Antibody mutations against a Pseudomonas acyl carrier protein

The target, acyl carrier protein from Pseudomonas: MDKADISSRIKEIIANKVGVPEGDVSEKSRFIDDLGADSLDLVELMMAVEDEFETVITDDEAESIKTVGQAIDLIFTKAR

The starting antibody Fv: VH: QVQLQQSGAELVRPGTSVKVSCKASGYTLTGPQIQWIKQRPGQGLEWIGVINHVDGFSDYNANFKGKATLTADKSSSIVYMQLSSLTSDDSAVYFCARRSPEYGLALAYWGQGTTLTVSS VL: DVVMTQTPLSLPVSLGDQASISCSSSQSLLSILRGNALHWYLQKPGQSPKLLIYKASNRVSGVPDRFSGSGSGTYFTLKISRVEAEDLGVYFCSQTLREQATFGGGTKLEIK

Structure prediction before any mutation:
Amino acid sequence: MDKADISSRIKEIIANKVGVPEGDVSEKSRFIDDLGADSLDLVELMMAVEDEFETVITDDEAESIKTVGQAIDLIFTKAR
Amino acid sequence: QVQLQQSGAELVRPGTSVKVSCKASGYTLTGPQIQWIKQRPGQGLEWIGVINHVDGFSDYNANFKGKATLTADKSSSIVYMQLSSLTSDDSAVYFCARRSPEYGLALAYWGQGTTLTVSS
Amino acid sequence: DVVMTQTPLSLPVSLGDQASISCSSSQSLLSILRGNALHWYLQKPGQSPKLLIYKASNRVSGVPDRFSGSGSGTYFTLKISRVEAEDLGVYFCSQTLREQATFGGGTKLEIK
């Protein structure tokens, strides 16, 4: 599983949860400022990512993620 | 339906190495990680480490670095754990297991266990 | 590491008794993403552990309702309201606050 595969799967989760086309989601997209997510949306997004990759994301790790790219990078380190 | 099938019991001498297998089925080739757990008689359960069965990346409990090595066969759903420099402390039942998103990422799917006996 | 402590180590009972097993943790298991990241297992002789309760209080499908879990943060309890012969074995608590799982030392539920 490489970073491009992780990126694609994470962007699909985000697009579905936020209600935007996948093409509108980039690694630079900020969850709150650019995609309009609230705090509940972020929790649900992180849980959906945990479910997809069957891995534990700690509260500290989840709190540190502000952009789509940061979420991808986190999962890439756990899947490596 | 998730299934984990492990290799059979091993009887080995101290100072040698052993390799045990875990064959996973009922999930995609991408995603699920395989966990390894040690259980000594009269002692609790210890997490050894985790391996992604697709790309072979692994992470270890610090207590098992240098003792255990996790590898994966990319062409199949088989992962391996090699234990080196065996001593009587390594005699245990070893389980492979998988987390369940349905059950809060708890370790819900377990192999049947592989009994390792290290005798002098 | 998150240290898990179980009491008692051995719990002799008669069939039909209520049984209570405690588990404490060295740090809070209450997480934002998953709530109380504490799980209970039963292991019968010669078998692998079987998940009974996840996230402190949720029964796995097929687990009888005589099993109930409670607690939050650092202290958790598993109760069996009317022990049956099939309930005998060793019970473990475990945490998923972190990727590295840790387990309680076990409680053997056995006939007096």

The site is a largely acidic stretch of helix and loop, roughly M46 to A62, plus the target's C-terminal end. Binder residues are marked VH or VL and numbered sequentially along each chain; unmarked residues are the target's. All structures and binding effects are computed, not measured, and may be mistaken. Each variant is compared with the reference, the best design so far.

Assume VL takes S to E at position 31 and L to G at position 33. Is binding predicted to drop? Yes, steeply, and no reliable pose emerges. VL L33 lay against M46, M47, E50, I57 and A62, a mostly oily patch that glycine cannot cover. VL S31 only grazed D59, which might repel a glutamate. Either mutation could be responsible.

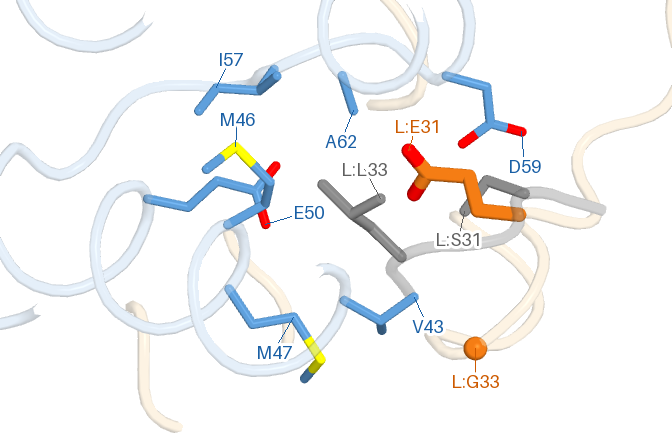
VL S31E and L33G overlaid on the reference pose near M46, M47 and D59, with old side chains gray, new ones orange and target residues blue. These views use one predicted model apiece and draw its polar contacts as dashes; the text goes by what most predictions agree on, which may be fewer bonds.

Does the variant with R to N at VH position 99 still hold the target as well? No, its predicted hold is far weaker, with no dependable pose. The arginine rested against V56, and asparagine probably lacks both its reach and its favorable charge near this acidic surface.

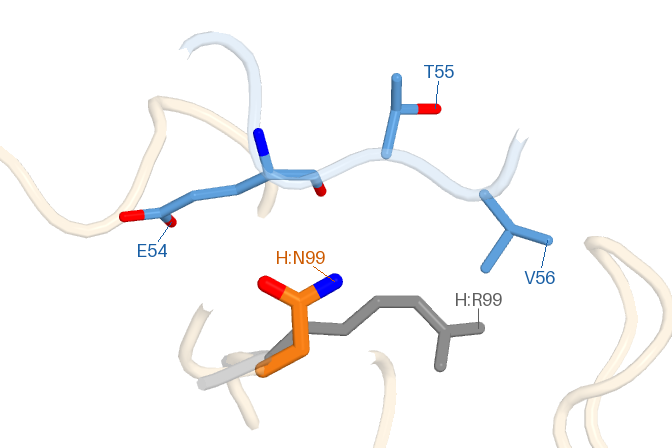
VH R99N overlaid on the reference pose near E54, T55 and V56.

Does E to K at VL position 99 raise, lower or preserve binding? It is predicted to raise it, and this variant becomes the reference. The glutamate's hydrogen bonds to T55 and the V56 backbone give way to one from lysine to the K78 backbone. VH G31, Q33 and N52 also gain hydrogen bonds to E54, A79 and R80 respectively, so the benefit may be spread across the interface.

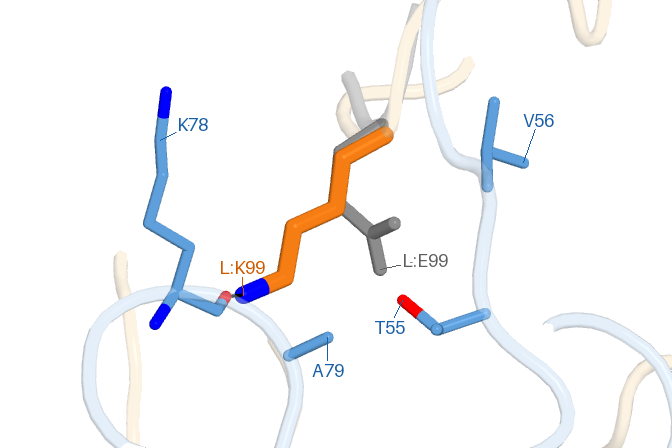
VL E99K with T55, V56, K78 and A79.

Following R to H at VH position 98 and R to L at VL position 34, how does the binder compare with the reference? It is predicted to bind far worse, and cannot be placed with confidence. VH R98 formed a salt bridge with E54, while VL R34 bridged E50 and D51 and bonded to the M47 backbone. Neither leucine nor a mostly neutral histidine is likely to replace those charge pairs.

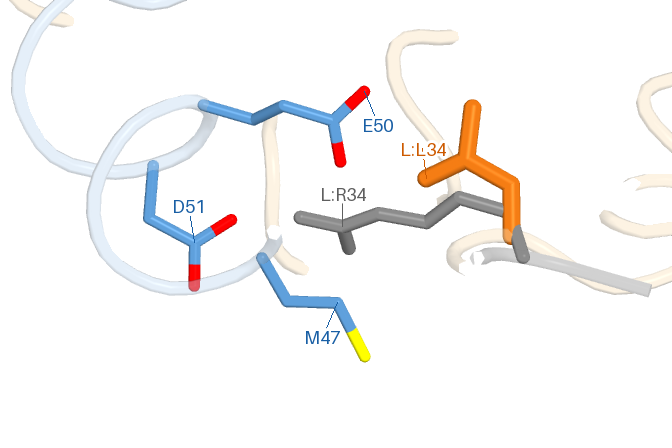
VL R34L overlaid on the reference pose near M47, E50 and D51.

Which way does binding move with I to L at VL position 32? It stays about flat in the prediction, so the reference stands. Both residues lean on D59 and hydrogen-bond to it through their own backbone, which an exchange between similar side chains leaves intact.

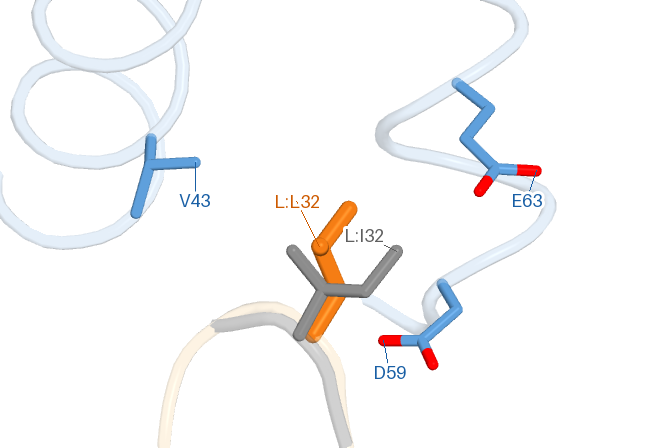
VL I32L with V43, D59 and E63.

Assume VL takes I to L at position 32 together with R to Y at position 98. Is binding predicted to drop? No, it is predicted to rise, and both mutations enter the reference. VL L32 keeps the D59 contacts. VL R98 only brushed V56, whereas the tyrosine settles against T58. Since the leucine alone made little difference, the ring probably supplies the gain, despite a lost bond from VH G31 to E54.

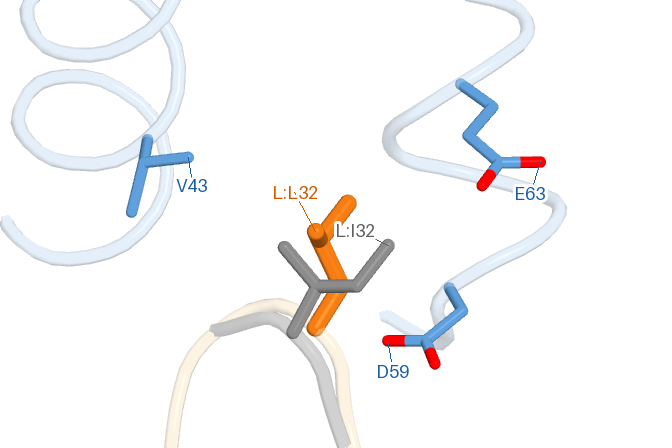
VL I32L beside V43, D59 and E63.

With Q to R at VH position 33 and T to S at VL position 96, does the variant hold on as well as before? No, predicted binding is much weaker, and the pose is uncertain. VH Q33 bonded to the A79 backbone, while VL T96 scarcely met V56. The arginine may bring positive charge too near VL K99, though the serine could also matter.

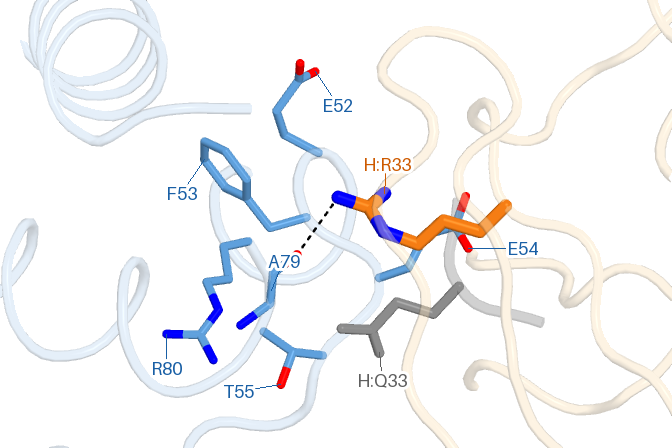
VH Q33R among E54, T55, A79 and R80.

Do G to N at VH position 31 and R to H at VH position 98 raise, lower or preserve binding? They lower it sharply in the model. VH G31 hardly reached R9, and the asparagine now hydrogen-bonds to E54, but the histidine gives up the E54 salt bridge. A neutral bond seems a poor substitute, although neither mutation is tested alone.

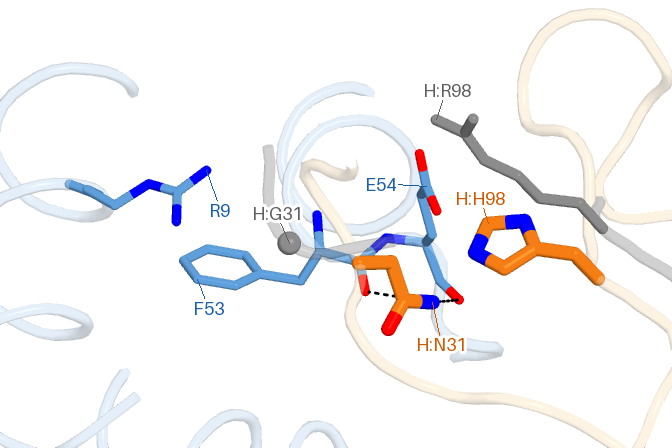
VH G31N and R98H with R9, F53 and E54.

Following Q to R at VH position 33 and K to E at VL position 99, how does the binder compare? It is predicted to bind better and becomes the reference. VH R33 trades the A79 bond for hydrogen bonds to T55 and the R80 backbone. The restored VL E99 leaves K78 and bonds again to T55 and the V56 backbone. With both now touching T55, opposite charges plausibly suit them, which could explain why the same arginine fared poorly alongside lysine.

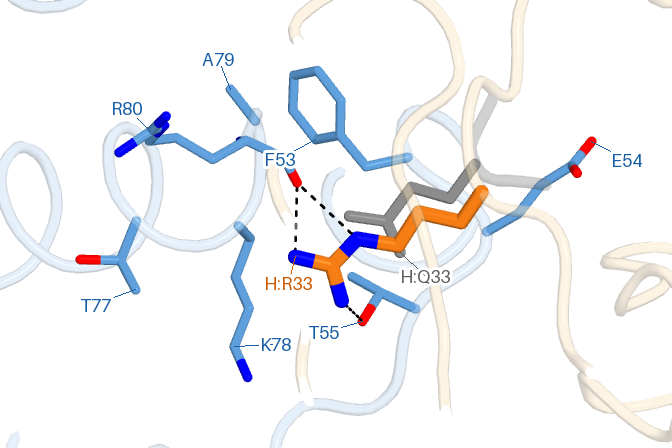
VH Q33R with T55, K78, A79 and R80.

Which way does binding move with L to G at VL position 32 and Y to P at VL position 98? Far downward, by prediction. Glycine keeps the backbone bond to D59 but loses the leucine's packing against D59 and E63, and proline only skims T58. VH R33 also loses its hydrogen bonds. Side-chain bulk appears useful at one or both positions.

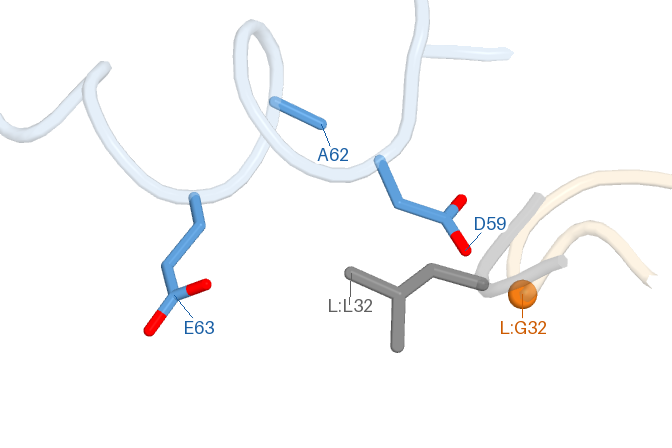
VL L32G with D59, A62 and E63.

Assume VH takes R to I at position 99 and P to R at position 101. Is binding predicted to drop? Yes, greatly, with no trustworthy pose. VH R99 lay along E54 and V56, and VH P101 against D51 and E54. Isoleucine is shorter and uncharged, and removing proline may loosen the loop.

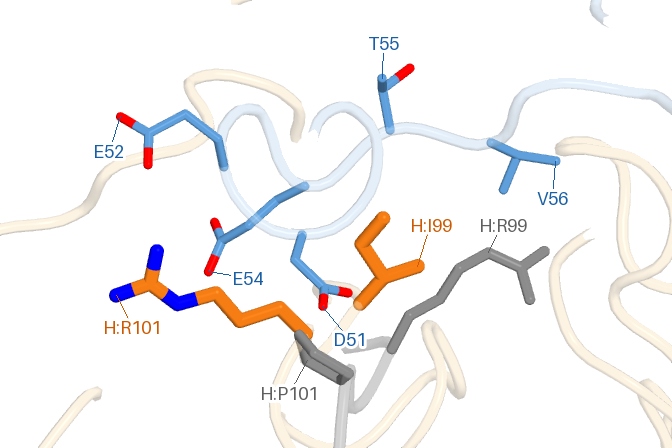
VH R99I and P101R near D51, E54 and V56.

Does the variant with P to R at VH position 101 and E to D at VL position 99 hold on equally well? No, it is expected to hold far less well. Where proline only packed, arginine adds an E54 salt bridge and a bond to the D51 backbone. However, the shorter aspartate keeps V56 but loses T55, and VH R33 and D55 lose their bonds to R80. An added charge pair does not guarantee a gain.

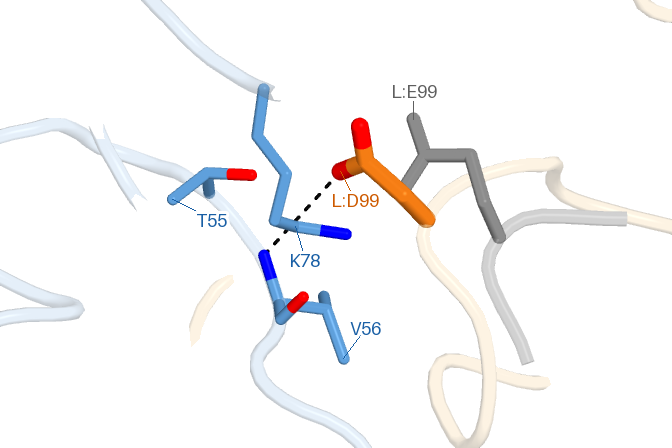
VL E99D with T55, V56 and K78.

Do L to V at VH position 105 and L to Y at VL position 33 raise, lower or preserve binding? They lower predicted binding substantially. Valine still meets E50 but no longer V56. Tyrosine keeps V43 but abandons M46, E50 and I57 for D59 and A62, suggesting that it fits the leucine's niche poorly. Either change may contribute.

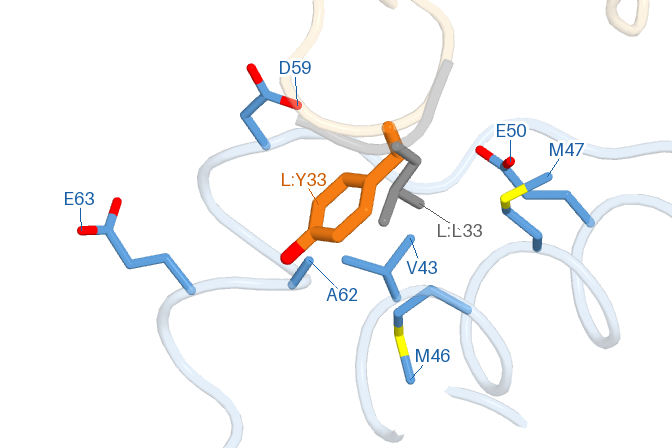
VL L33Y among V43, M46, D59 and A62.

Following R to Q at VH position 33 and L to F at VL position 33, how does the binder compare? Its modelled binding is far worse than the reference's. Glutamine loses the bonds to T55 and R80, and the salt bridge from VH D55 to R80 disappears too. Phenylalanine stays on V43, M46 and I57, exchanging E50 for M47 and A62. The lost polar contacts look the likelier cause, but the ring is not cleared.

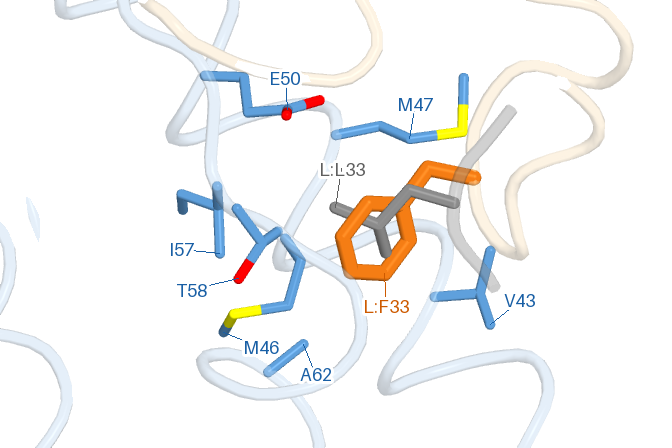
VL L33F among V43, M46, M47, I57 and A62.

Which way does binding move with D to E at VH position 55 and T to P at VL position 96? The prediction falls a long way. The longer acid leaves its R80 salt bridge for the backbone of M1 and D2, and VH R33 and N52 lose R80 as well. Proline, like threonine, makes only glancing contact with V56, but could distort its loop.

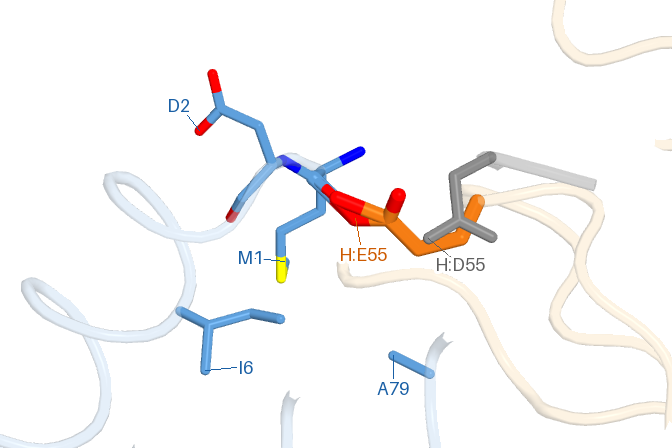
VH D55E near M1, D2 and A79, with the reference binder overlaid on the variant's pose.

Assume L to I is introduced at VL position 97. Is binding predicted to drop? Yes, it is predicted to drop. Both side chains sit at the fringe of V56 and T58, and the contacts do not explain the loss.

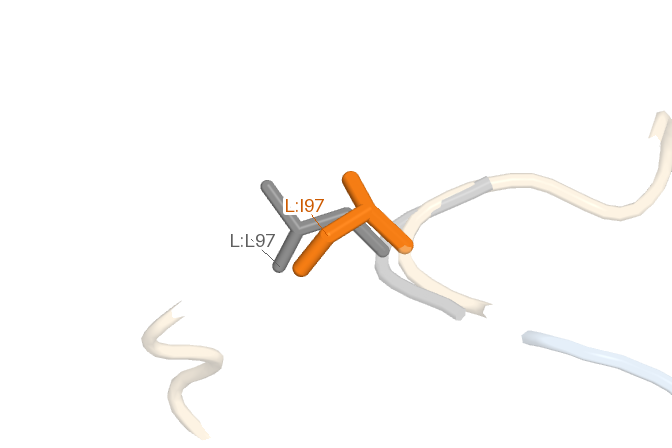
VL L97I, with no target residue close enough to be drawn.

Does the variant with Y to N at VL position 98 keep its hold? No, its predicted hold is much weaker. The small, polar asparagine barely reaches T58, and VH R33 loses its bonds to T55 and R80. The ring may therefore steady more of the interface than it touches.

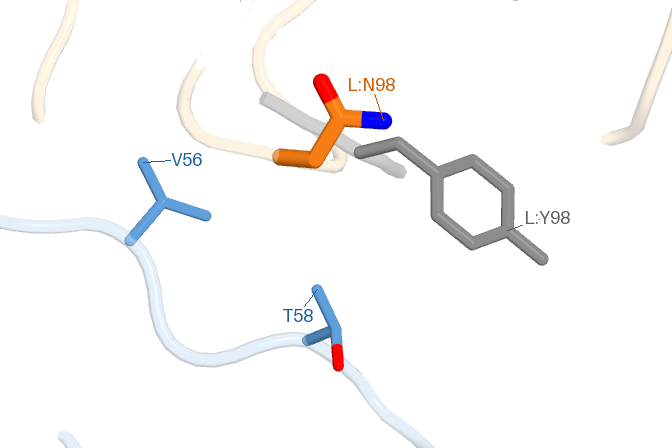
VL Y98N with V56 and T58.

The best design overall carries Q to R at VH position 33, I to L at VL position 32 and R to Y at VL position 98, with VL E99 as at the start. It is predicted, in a confident pose, to bind far better than the starting antibody.

Its sequence: VH: QVQLQQSGAELVRPGTSVKVSCKASGYTLTGPRIQWIKQRPGQGLEWIGVINHVDGFSDYNANFKGKATLTADKSSSIVYMQLSSLTSDDSAVYFCARRSPEYGLALAYWGQGTTLTVSS VL: DVVMTQTPLSLPVSLGDQASISCSSSQSLLSLLRGNALHWYLQKPGQSPKLLIYKASNRVSGVPDRFSGSGSGTYFTLKISRVEAEDLGVYFCSQTLYEQATFGGGTKLEIK

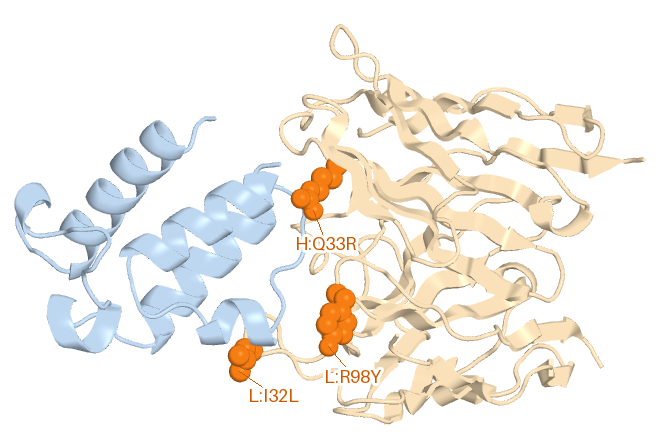
The final complex, target pale blue and binder pale orange, with side chains that differ from the start as orange spheres.

The predictions favor positive charge facing the target's acids: VL R34 at E50 and D51, VH R98 at E54, and the long VH R99 along E54 and V56. They favor leucine at VL 33 on the hydrophobic patch of V43, M46 and I57, leucine or isoleucine at VL 32 beside D59, and tyrosine at VL 98 against T58. Around T55 they favor VH R33 paired with VL E99, while VH D55 meets R80.

They disfavor removing those arginines, shrinking the packing residues, and combining VH R33 with VL K99. Variants with an aromatic at VL 33, a different acid length at VH 55 or VL 99, or a replacement for VH P101, VH L105 or VL T96 also fare poorly, though each carries a second mutation that may share the blame. Even the peripheral VL L97 is better kept than swapped for isoleucine.